Biochemist: The starting design is an 85-residue minibinder against the zinc resistance-associated protein from Pseudomonadota.

The target sequence is: MMDDDMMGMMGGMMHGSGPIGMLDLTDDQRAKINKIQDEQRKKNWDAMGKIMDEQSKLRDLYAADKRDPKIIGAVYGTIFNLKRQMIEATIDAQNRMEALLTDQQRQELKQSRRGTGGSRMGPGGARGGMMR

The binder sequence is: MTREEMKERFFEIANDAAEQYGFYPEDQLDPLARFAASDLLDELVEILFGMLGGKISKKALEELKKEVEEVKEEFVKEVREYLSQ

Here is the predicted structure of the unmutated complex.
């Protein structure tokens, strides 16, 4: 069973369009933000499919009788680059959406994001607050 | 790794992906779950490879795939139940 902290975190992340969707947006803001989110999601969907293809290759390479470190390393390199592209697309989309907000809305968003953003886990997100 | 540890790790991976890549499970649960399953399977293969001295049989890989698929199905079921409340 999931513990309560994970369920709460997943519940907060699983509602709607994430934290920016919780703001009191005008109709015009919402329409523009939805368009940006749809574009970002399509890009990340394409990258995610490619990552899963590369991961399948990697598993076969680990199961092979002989393992070439350059081939395995190249597959890892492709996966890392695709993950980098997804992060860049997500941050770019976030910046463009936040540019549509008022200063008050940005402050509300910043408070919400600090509560969810960086204190739990994540291989690439570790700083002094991560324990694992 | 026990089945419960796999479930916990699956949720951690899914949650990290949702945060880092902007996936929102209400609309994107199946793709998120597939991504988390692929990530978890890779992680388990790497661990097993290290533990077995650099060899993993195709049978062991297929058994891991089956275990991860079952965890994924449980994750999707639990999340859908949560969202329907």
């Amino acid at each position: 069973m999931m513990d309560d902290d994970m369920m709460g975190m997943m519940g907060g992340m699983m509602h709607g369009s994430g934290p920016i969707g919780m703001l009191d947006l005008t109709d015009d803001q919402r329409a523009k933000i939805n368009k940006i989110q749809d574009e970002q999601r399509k890009k990340n969907w394409d990258a995610m499919g490619k990552i899963m293809d590369e991961q399948s290759k990697l598993r076969d390479l680990y199961a092979a009788d002989k393992r070439d470190p350059k081939i395995i390393g190249a597959v890892y390199g492709t996966i890392f680059n695709l993950k980098r592209q997804m992060i860049e697309a997500t941050i770019d989309a976030q910046n463009r959406m936040e540019a549509l907000l008022t200063d008050q809305q940005r402050q509300e968003l910043k408070q919400s994001r600090r509560g969810t953003g960086g204190s739990r886990m994540g291989p690439g997100g570790a700083r002094g607050g991560m324990m694992r | 790794m026990t089945r419960e540890e796999m479930k916990e790790r699956f949720f951690e991976i899914a949650n990290d992906a949702a945060e880092q890549y902007g996936f929102y499970p209400e609309d994107q649960l199946d793709p998120l779950a597939r991504f988390a399953a692929s990530d978890l399977l890779d992680e388990l293969v790497e661990i097993l490879f290290g533990m077995l001295g650099g060899k993993i049989s195709k049978k062991a890989l297929e058994e891991l795939k089956k275990e991860v698929e079952e965890v994924k199905e449980e994750f999707v079921k639990e999340v859908r139940e949560y969202l329907s409340q």

How does it sit?

Structural biologist: Every structure and binding effect here is inferred by computation, not observed. The binder's second helix lies along the target, from W45 past M48, Q55 and R59 to Y62. Its first and third helices meet the target's methionine-rich N-terminal stretch, and the loop after its first helix touches both regions.

Biochemist: Call the best design so far the parent. Binder E8, in the first helix, only grazes target M6. What does E8→R do?

Structural biologist: The variant is level by the score, so the parent stays. The arginine forms salt bridges with target D3 and D5, but exposed ion pairs may gain little over contact with water.

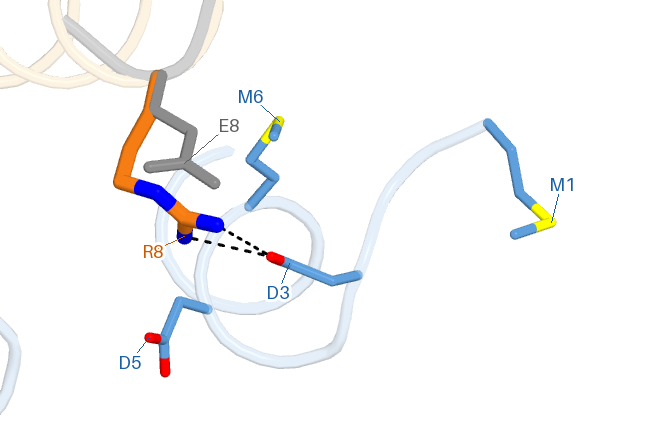
E8→R near target D3, D5 and M6, with the old side chain gray, the new one orange and target residues blue. Each close-up shows one of several predicted models, with close polar atoms joined by dashes; the text follows the consensus of the predictions, so the two can differ.

Biochemist: Binder Y24, in the loop, rests on target S17 and G18, and binder P31, in the second helix, on target W45. What about Y24→I with P31→A?

Structural biologist: That pair is predicted to destabilize the complex greatly. The binder cannot be placed reliably, so there are no new contacts to read. Losing either ring could be responsible.

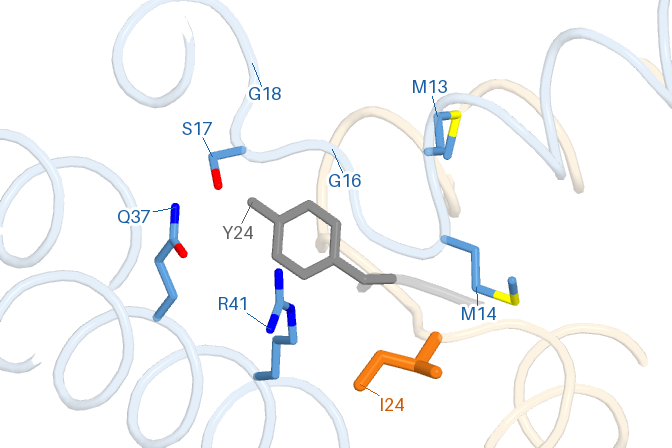
Y24→I with target M13, M14, G16, S17 and G18.

Biochemist: And Y24→F with G22→A? That loop glycine lightly brushes target Q40 and T90.

Structural biologist: The variant is far inferior by the score, with no dependable binding mode. Phenylalanine keeps the ring but drops the hydroxyl, while alanine restricts a backbone that may need glycine's freedom. The effects cannot be separated.

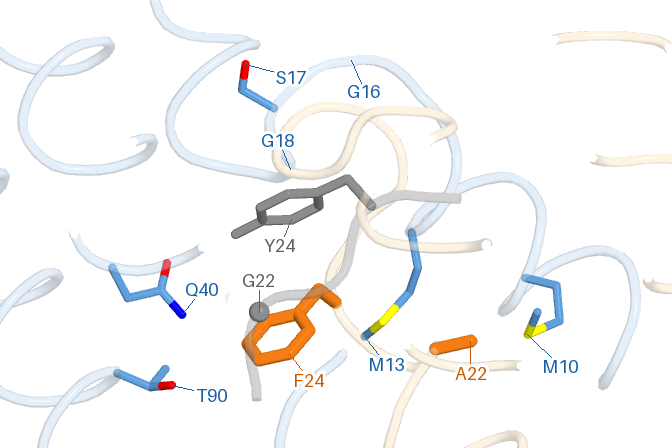
Y24→F and G22→A laid onto the parent's pose, near target S17, G18, Q40 and T90.

Biochemist: Binder F35, in the second helix, sits against target M48 and I51, and binder L61, in the third, against target R59. How do F35→W and L61→Y fare?

Structural biologist: They are inferior by the score, and the binder's placement is uncertain. Both substitutions add bulk, so crowding at either site is plausible.

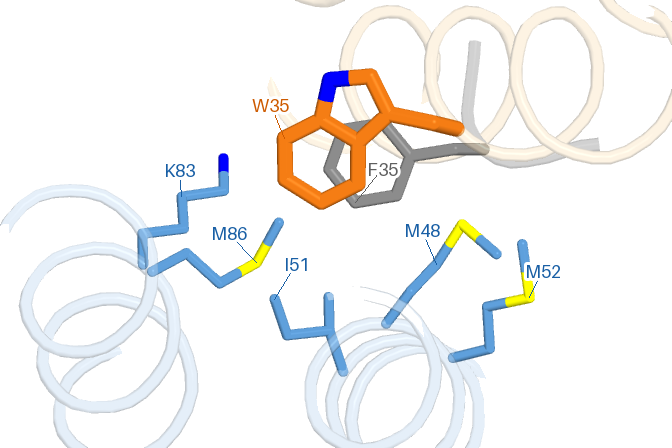
F35→W among target M48, I51, M52, K83 and M86.

Biochemist: Binder R34, in the second helix, just reaches target W45 and M52. What happens with R34→W?

Structural biologist: This substitution alone is predicted to destabilize the complex severely. No trustworthy arrangement emerges, and arginine's faint contacts don't explain such a loss. Perhaps the rigid indole doesn't fit.

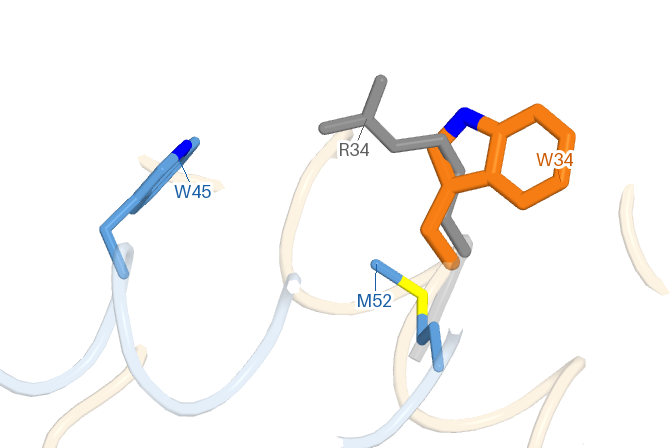
R34→W laid onto the parent's pose, beside target W45 and M52.

Biochemist: Binder N15, in the first helix, touches target M9 and M10, while binder L41, in the second, leans on target R59. What of N15→L with L41→D?

Structural biologist: By the score it is far inferior, and its geometry is unresolved. Leucine seems suited to methionines, so I suspect the aspartate, which removes nonpolar surface and favors helices less. Neither is tested alone, though.

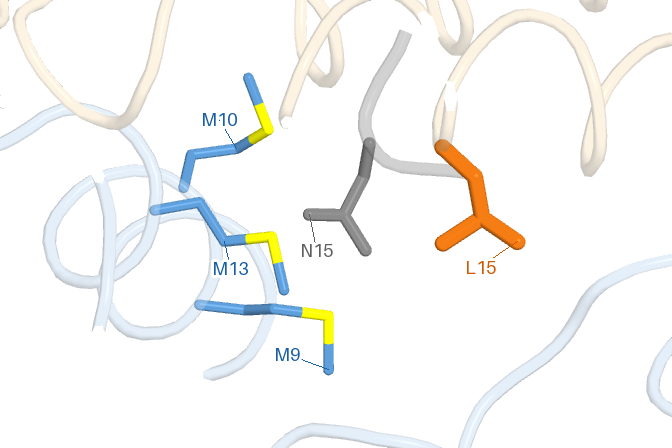
N15→L laid onto the parent's pose, near target M9, M10 and M13.

Biochemist: Binder E19, in the first helix, lies against target M13. Does E19→D matter?

Structural biologist: Predicted stability is about unchanged, and the substitution isn't kept. The aspartate makes salt bridges to target R120 and R127, and binder D16 also pairs with R127. That glycine-rich tail is probably mobile, so holding it may cost as much as it returns.

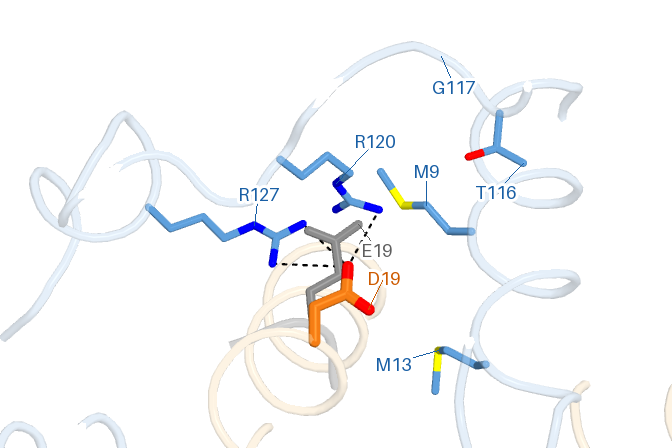
E19→D with target M13, R120 and R127.

Biochemist: Binder Y21 ends the first helix, contacting target M86 and I87 while its backbone hydrogen-bonds to Q40 and N44. Binder E46, in the second helix, touches target Y62 and hydrogen-bonds to Y76. What about Y21→L with E46→G?

Structural biologist: Together they are predicted to destabilize the complex greatly, leaving no credible placement. Leucine may fill the tyrosine's space poorly, and glycine both removes a side chain and tends to loosen a helix.

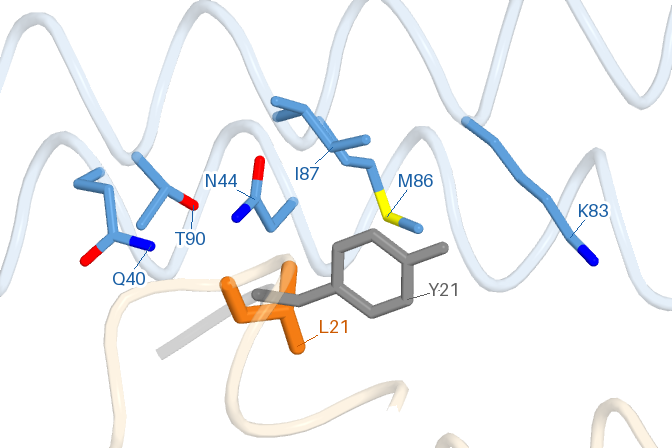
Y21→L laid onto the parent's pose, near target Q40, N44, M86 and I87.

Biochemist: Binder D16, in the first helix, skims target M121. Suppose D16→K accompanies Y24→L, at the tyrosine over target S17 and G18?

Structural biologist: That variant is far inferior by the score and has no reliable pose. Every replacement of binder Y24 has now accompanied a large loss, suggesting the tyrosine matters, although each came with another substitution.

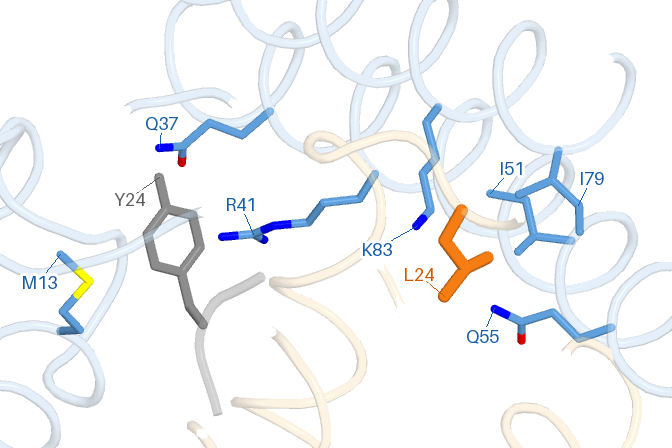
Y24→L laid onto the parent's pose, with target M13, Q37 and R41.

Biochemist: In the binder's second helix, P31 rests on target W45 and D39 hydrogen-bonds to target Q55. What do P31→R and D39→E give?

Structural biologist: They are predicted to stabilize the complex, and this variant becomes the parent. Binder R31 still lies against target W45, while E39 keeps the bond to target Q55 and adds a salt bridge to K83. Glutamate's extra methylene probably lets it reach both partners, and arginine can lie flat on an indole. Either substitution could supply the gain.

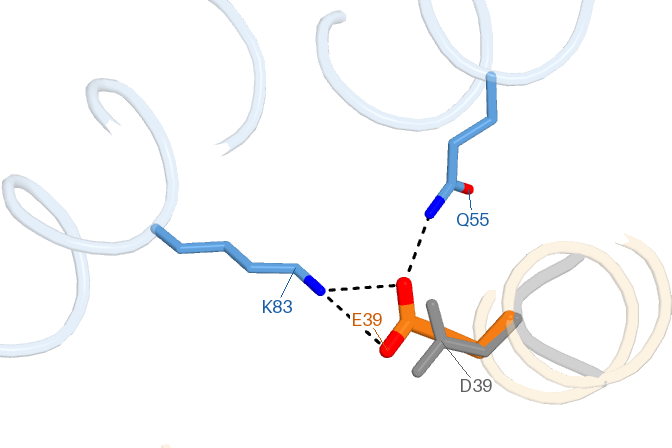
D39→E with target Q55 and K83.

Biochemist: In this parent, binder Y21 contacts target M48 and M86 and keeps its backbone bonds. Binder E26, starting the second helix, hardly meets target G16. How about Y21→E with E26→L?

Structural biologist: The pair is far inferior by the score, with no convincing docked structure. A charge between methionines is a likely liability. Both variants lacking binder Y21 fare badly, which fits a need for its ring without proving it.

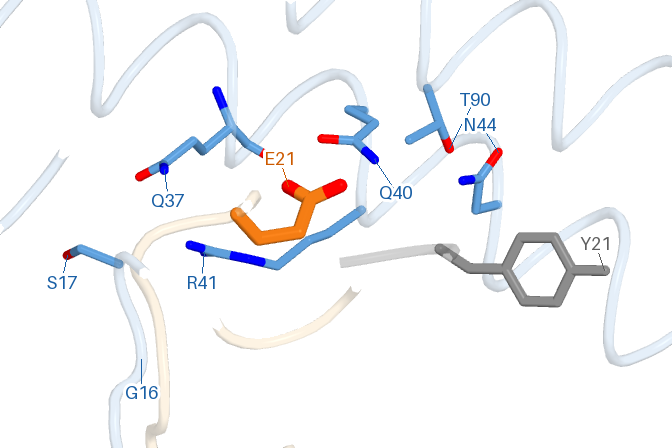
Y21→E laid onto the parent's pose, near target Q40, R41, N44 and T90.

Biochemist: Binder D42, midway along the second helix, touches target Q55 and forms a salt bridge with R59. What does D42→N do?

Structural biologist: It is superior by the score and is carried forward. The asparagine nestles against both target residues, hydrogen-bonding to R59 and to the backbone of Q55. An amide can donate as well as accept hydrogen bonds and is cheaper to bury than a carboxylate, which may outweigh the lost salt bridge.

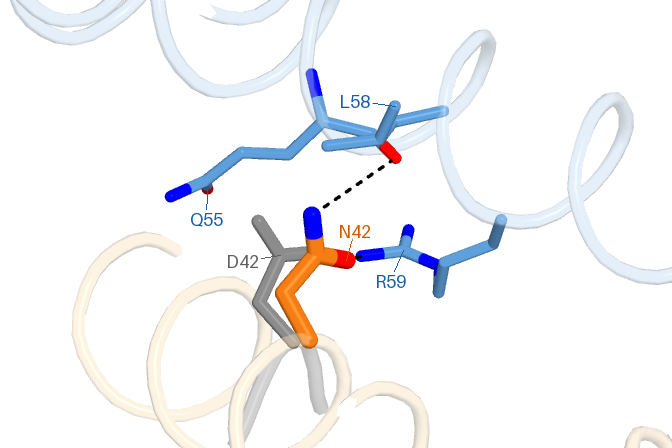
D42→N beside target Q55, L58 and R59.

Biochemist: Binder N15 now touches target M9, and binder P25, in the loop, sits on target M13 and M14. What follows from N15→M with P25→G?

Structural biologist: The combination is predicted to stabilize the complex and becomes the parent. Binder M15 settles among target M9, M10 and M13. Binder G25 makes backbone-to-backbone hydrogen bonds with target M13 and G16, as does binder E26 with target M14. A flexible nonpolar side chain plausibly suits the methionine cluster, while glycine supplies the backbone NH that proline lacks. Their separate contributions are unknown.

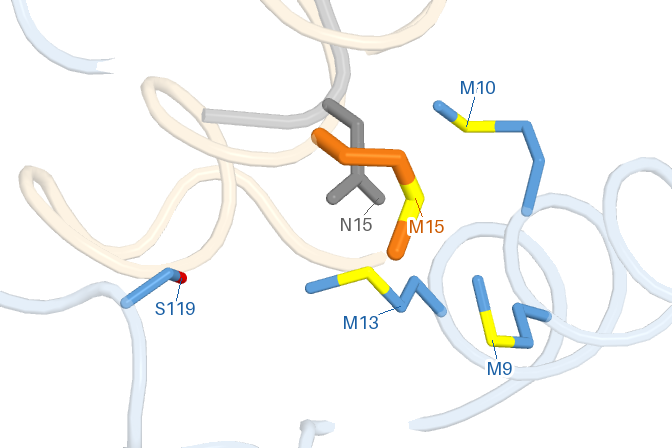
N15→M with target M9, M10, M13 and S119.

Biochemist: Binder Q28, in the second helix, lies against target R41, and binder I56, in the following loop, grazes target Y62 and A63. What about Q28→Y with I56→V?

Structural biologist: The score is comparable, so neither is kept. The tyrosine spans target R41 and W45, and the valine meets A63. However, binder Y21 leaves target M48 and binder R34 leaves target W45, so gains and losses may cancel.

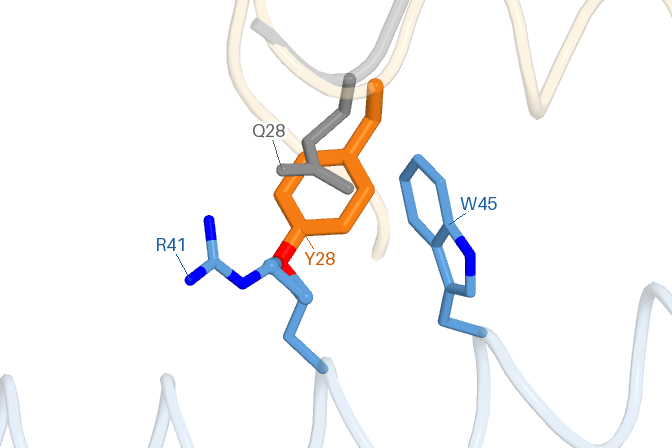
Q28→Y beside target R41 and W45.

Biochemist: Binder F11, in the first helix, is surrounded by target M2, M6 and M10. And F11→Y?

Structural biologist: It is predicted neither to stabilize nor to destabilize the complex appreciably, and the parent stands. The ring keeps those contacts and gains a hydrogen bond to the backbone of target M6, which may only repay the cost of taking the hydroxyl out of water.

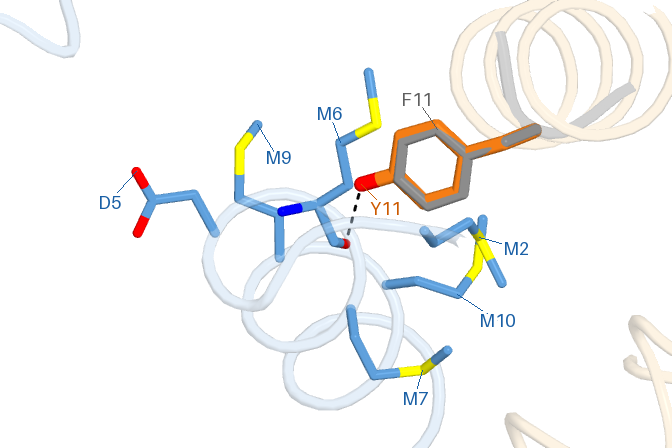
F11→Y among target M2, M6 and M10.

Biochemist: What if F11→Y, at those methionines, is combined with Q28→Y, at target R41?

Structural biologist: The variant roughly ties with the parent, which stays. Binder Y28 again reaches target R41 and W45, but Y11 retains only target M2, and the backbone bonds to target M14 and G16 are lost. Contacts seem to be traded without net benefit.

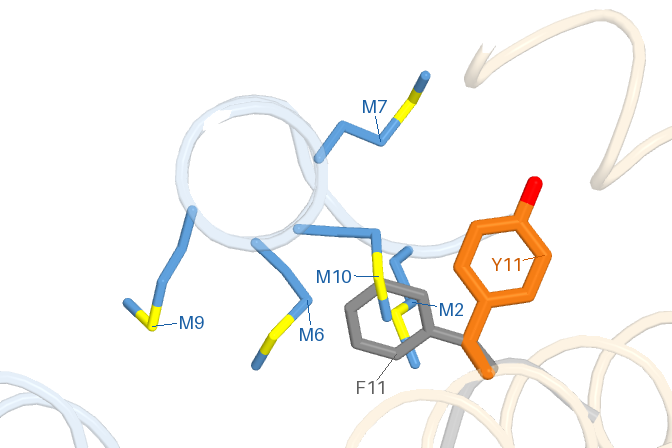
F11→Y in the variant with Q28→Y, near target M2, M6 and M10.

Biochemist: And F11→Y with R34→E? In the parent, that arginine rests on target W45.

Structural biologist: Predicted stability hardly moves, and the parent is retained. Binder Y11 behaves as it does alone, while E34 lies against target M52 instead of W45. Position 34 apparently needs no positive charge, so tryptophan's penalty there more likely reflects size or shape, though it arose in an earlier parent.

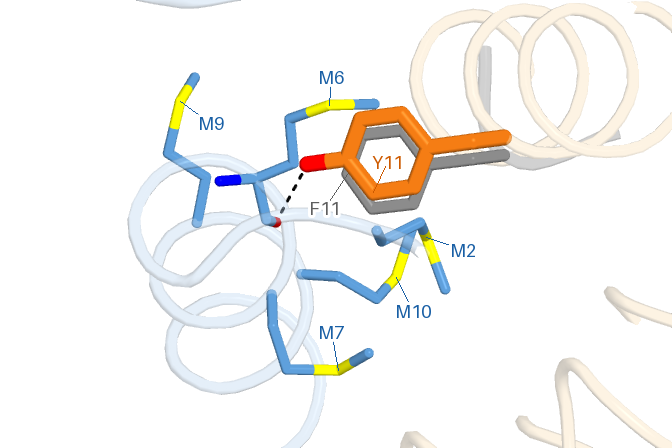
F11→Y in the variant with R34→E, near target M2, M6 and M10.

Biochemist: Which design is best overall?

Structural biologist: The one carrying N15→M, P25→G, P31→R, D39→E and D42→N. It is far superior to the start by the score, and its interface is confidently predicted.

Its sequence is: MTREEMKERFFEIAMDAAEQYGFYGEDQLDRLARFAASELLNELVEILFGMLGGKISKKALEELKKEVEEVKEEFVKEVREYLSQ

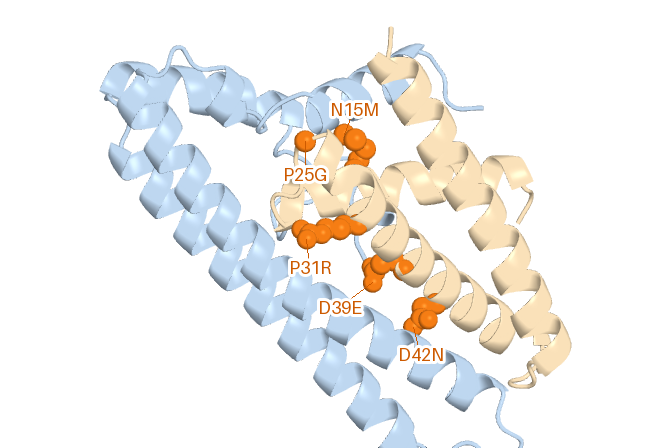
The final complex, with the target pale blue, the binder pale orange and side chains that differ from the start as orange spheres.

Biochemist: So what does this target want from a binder?

Structural biologist: The predictions favor nonpolar surfaces against its methionines: binder F11 and M15 at the N-terminal cluster, Y21 at target M48 and M86, and F35 at target M48, I51 and M52. In the binder's loop, they favor tyrosine at 24 and glycine at 25, whose backbone pairs with the target's. Along the second helix, they favor R31 on target W45, E39 reaching target Q55 and K83, and a neutral amide at 42 beside target R59. Of the retained substitutions, only that amide is shown to help the score by itself.

Extra salt bridges to the target's ends bring no clear predicted gain. The predictions argue against tryptophan at binder position 34 and, less certainly because the substitutions came in pairs, against replacing Y21 or Y24, enlarging F35 or L61, charging L41, or putting glycine at 46.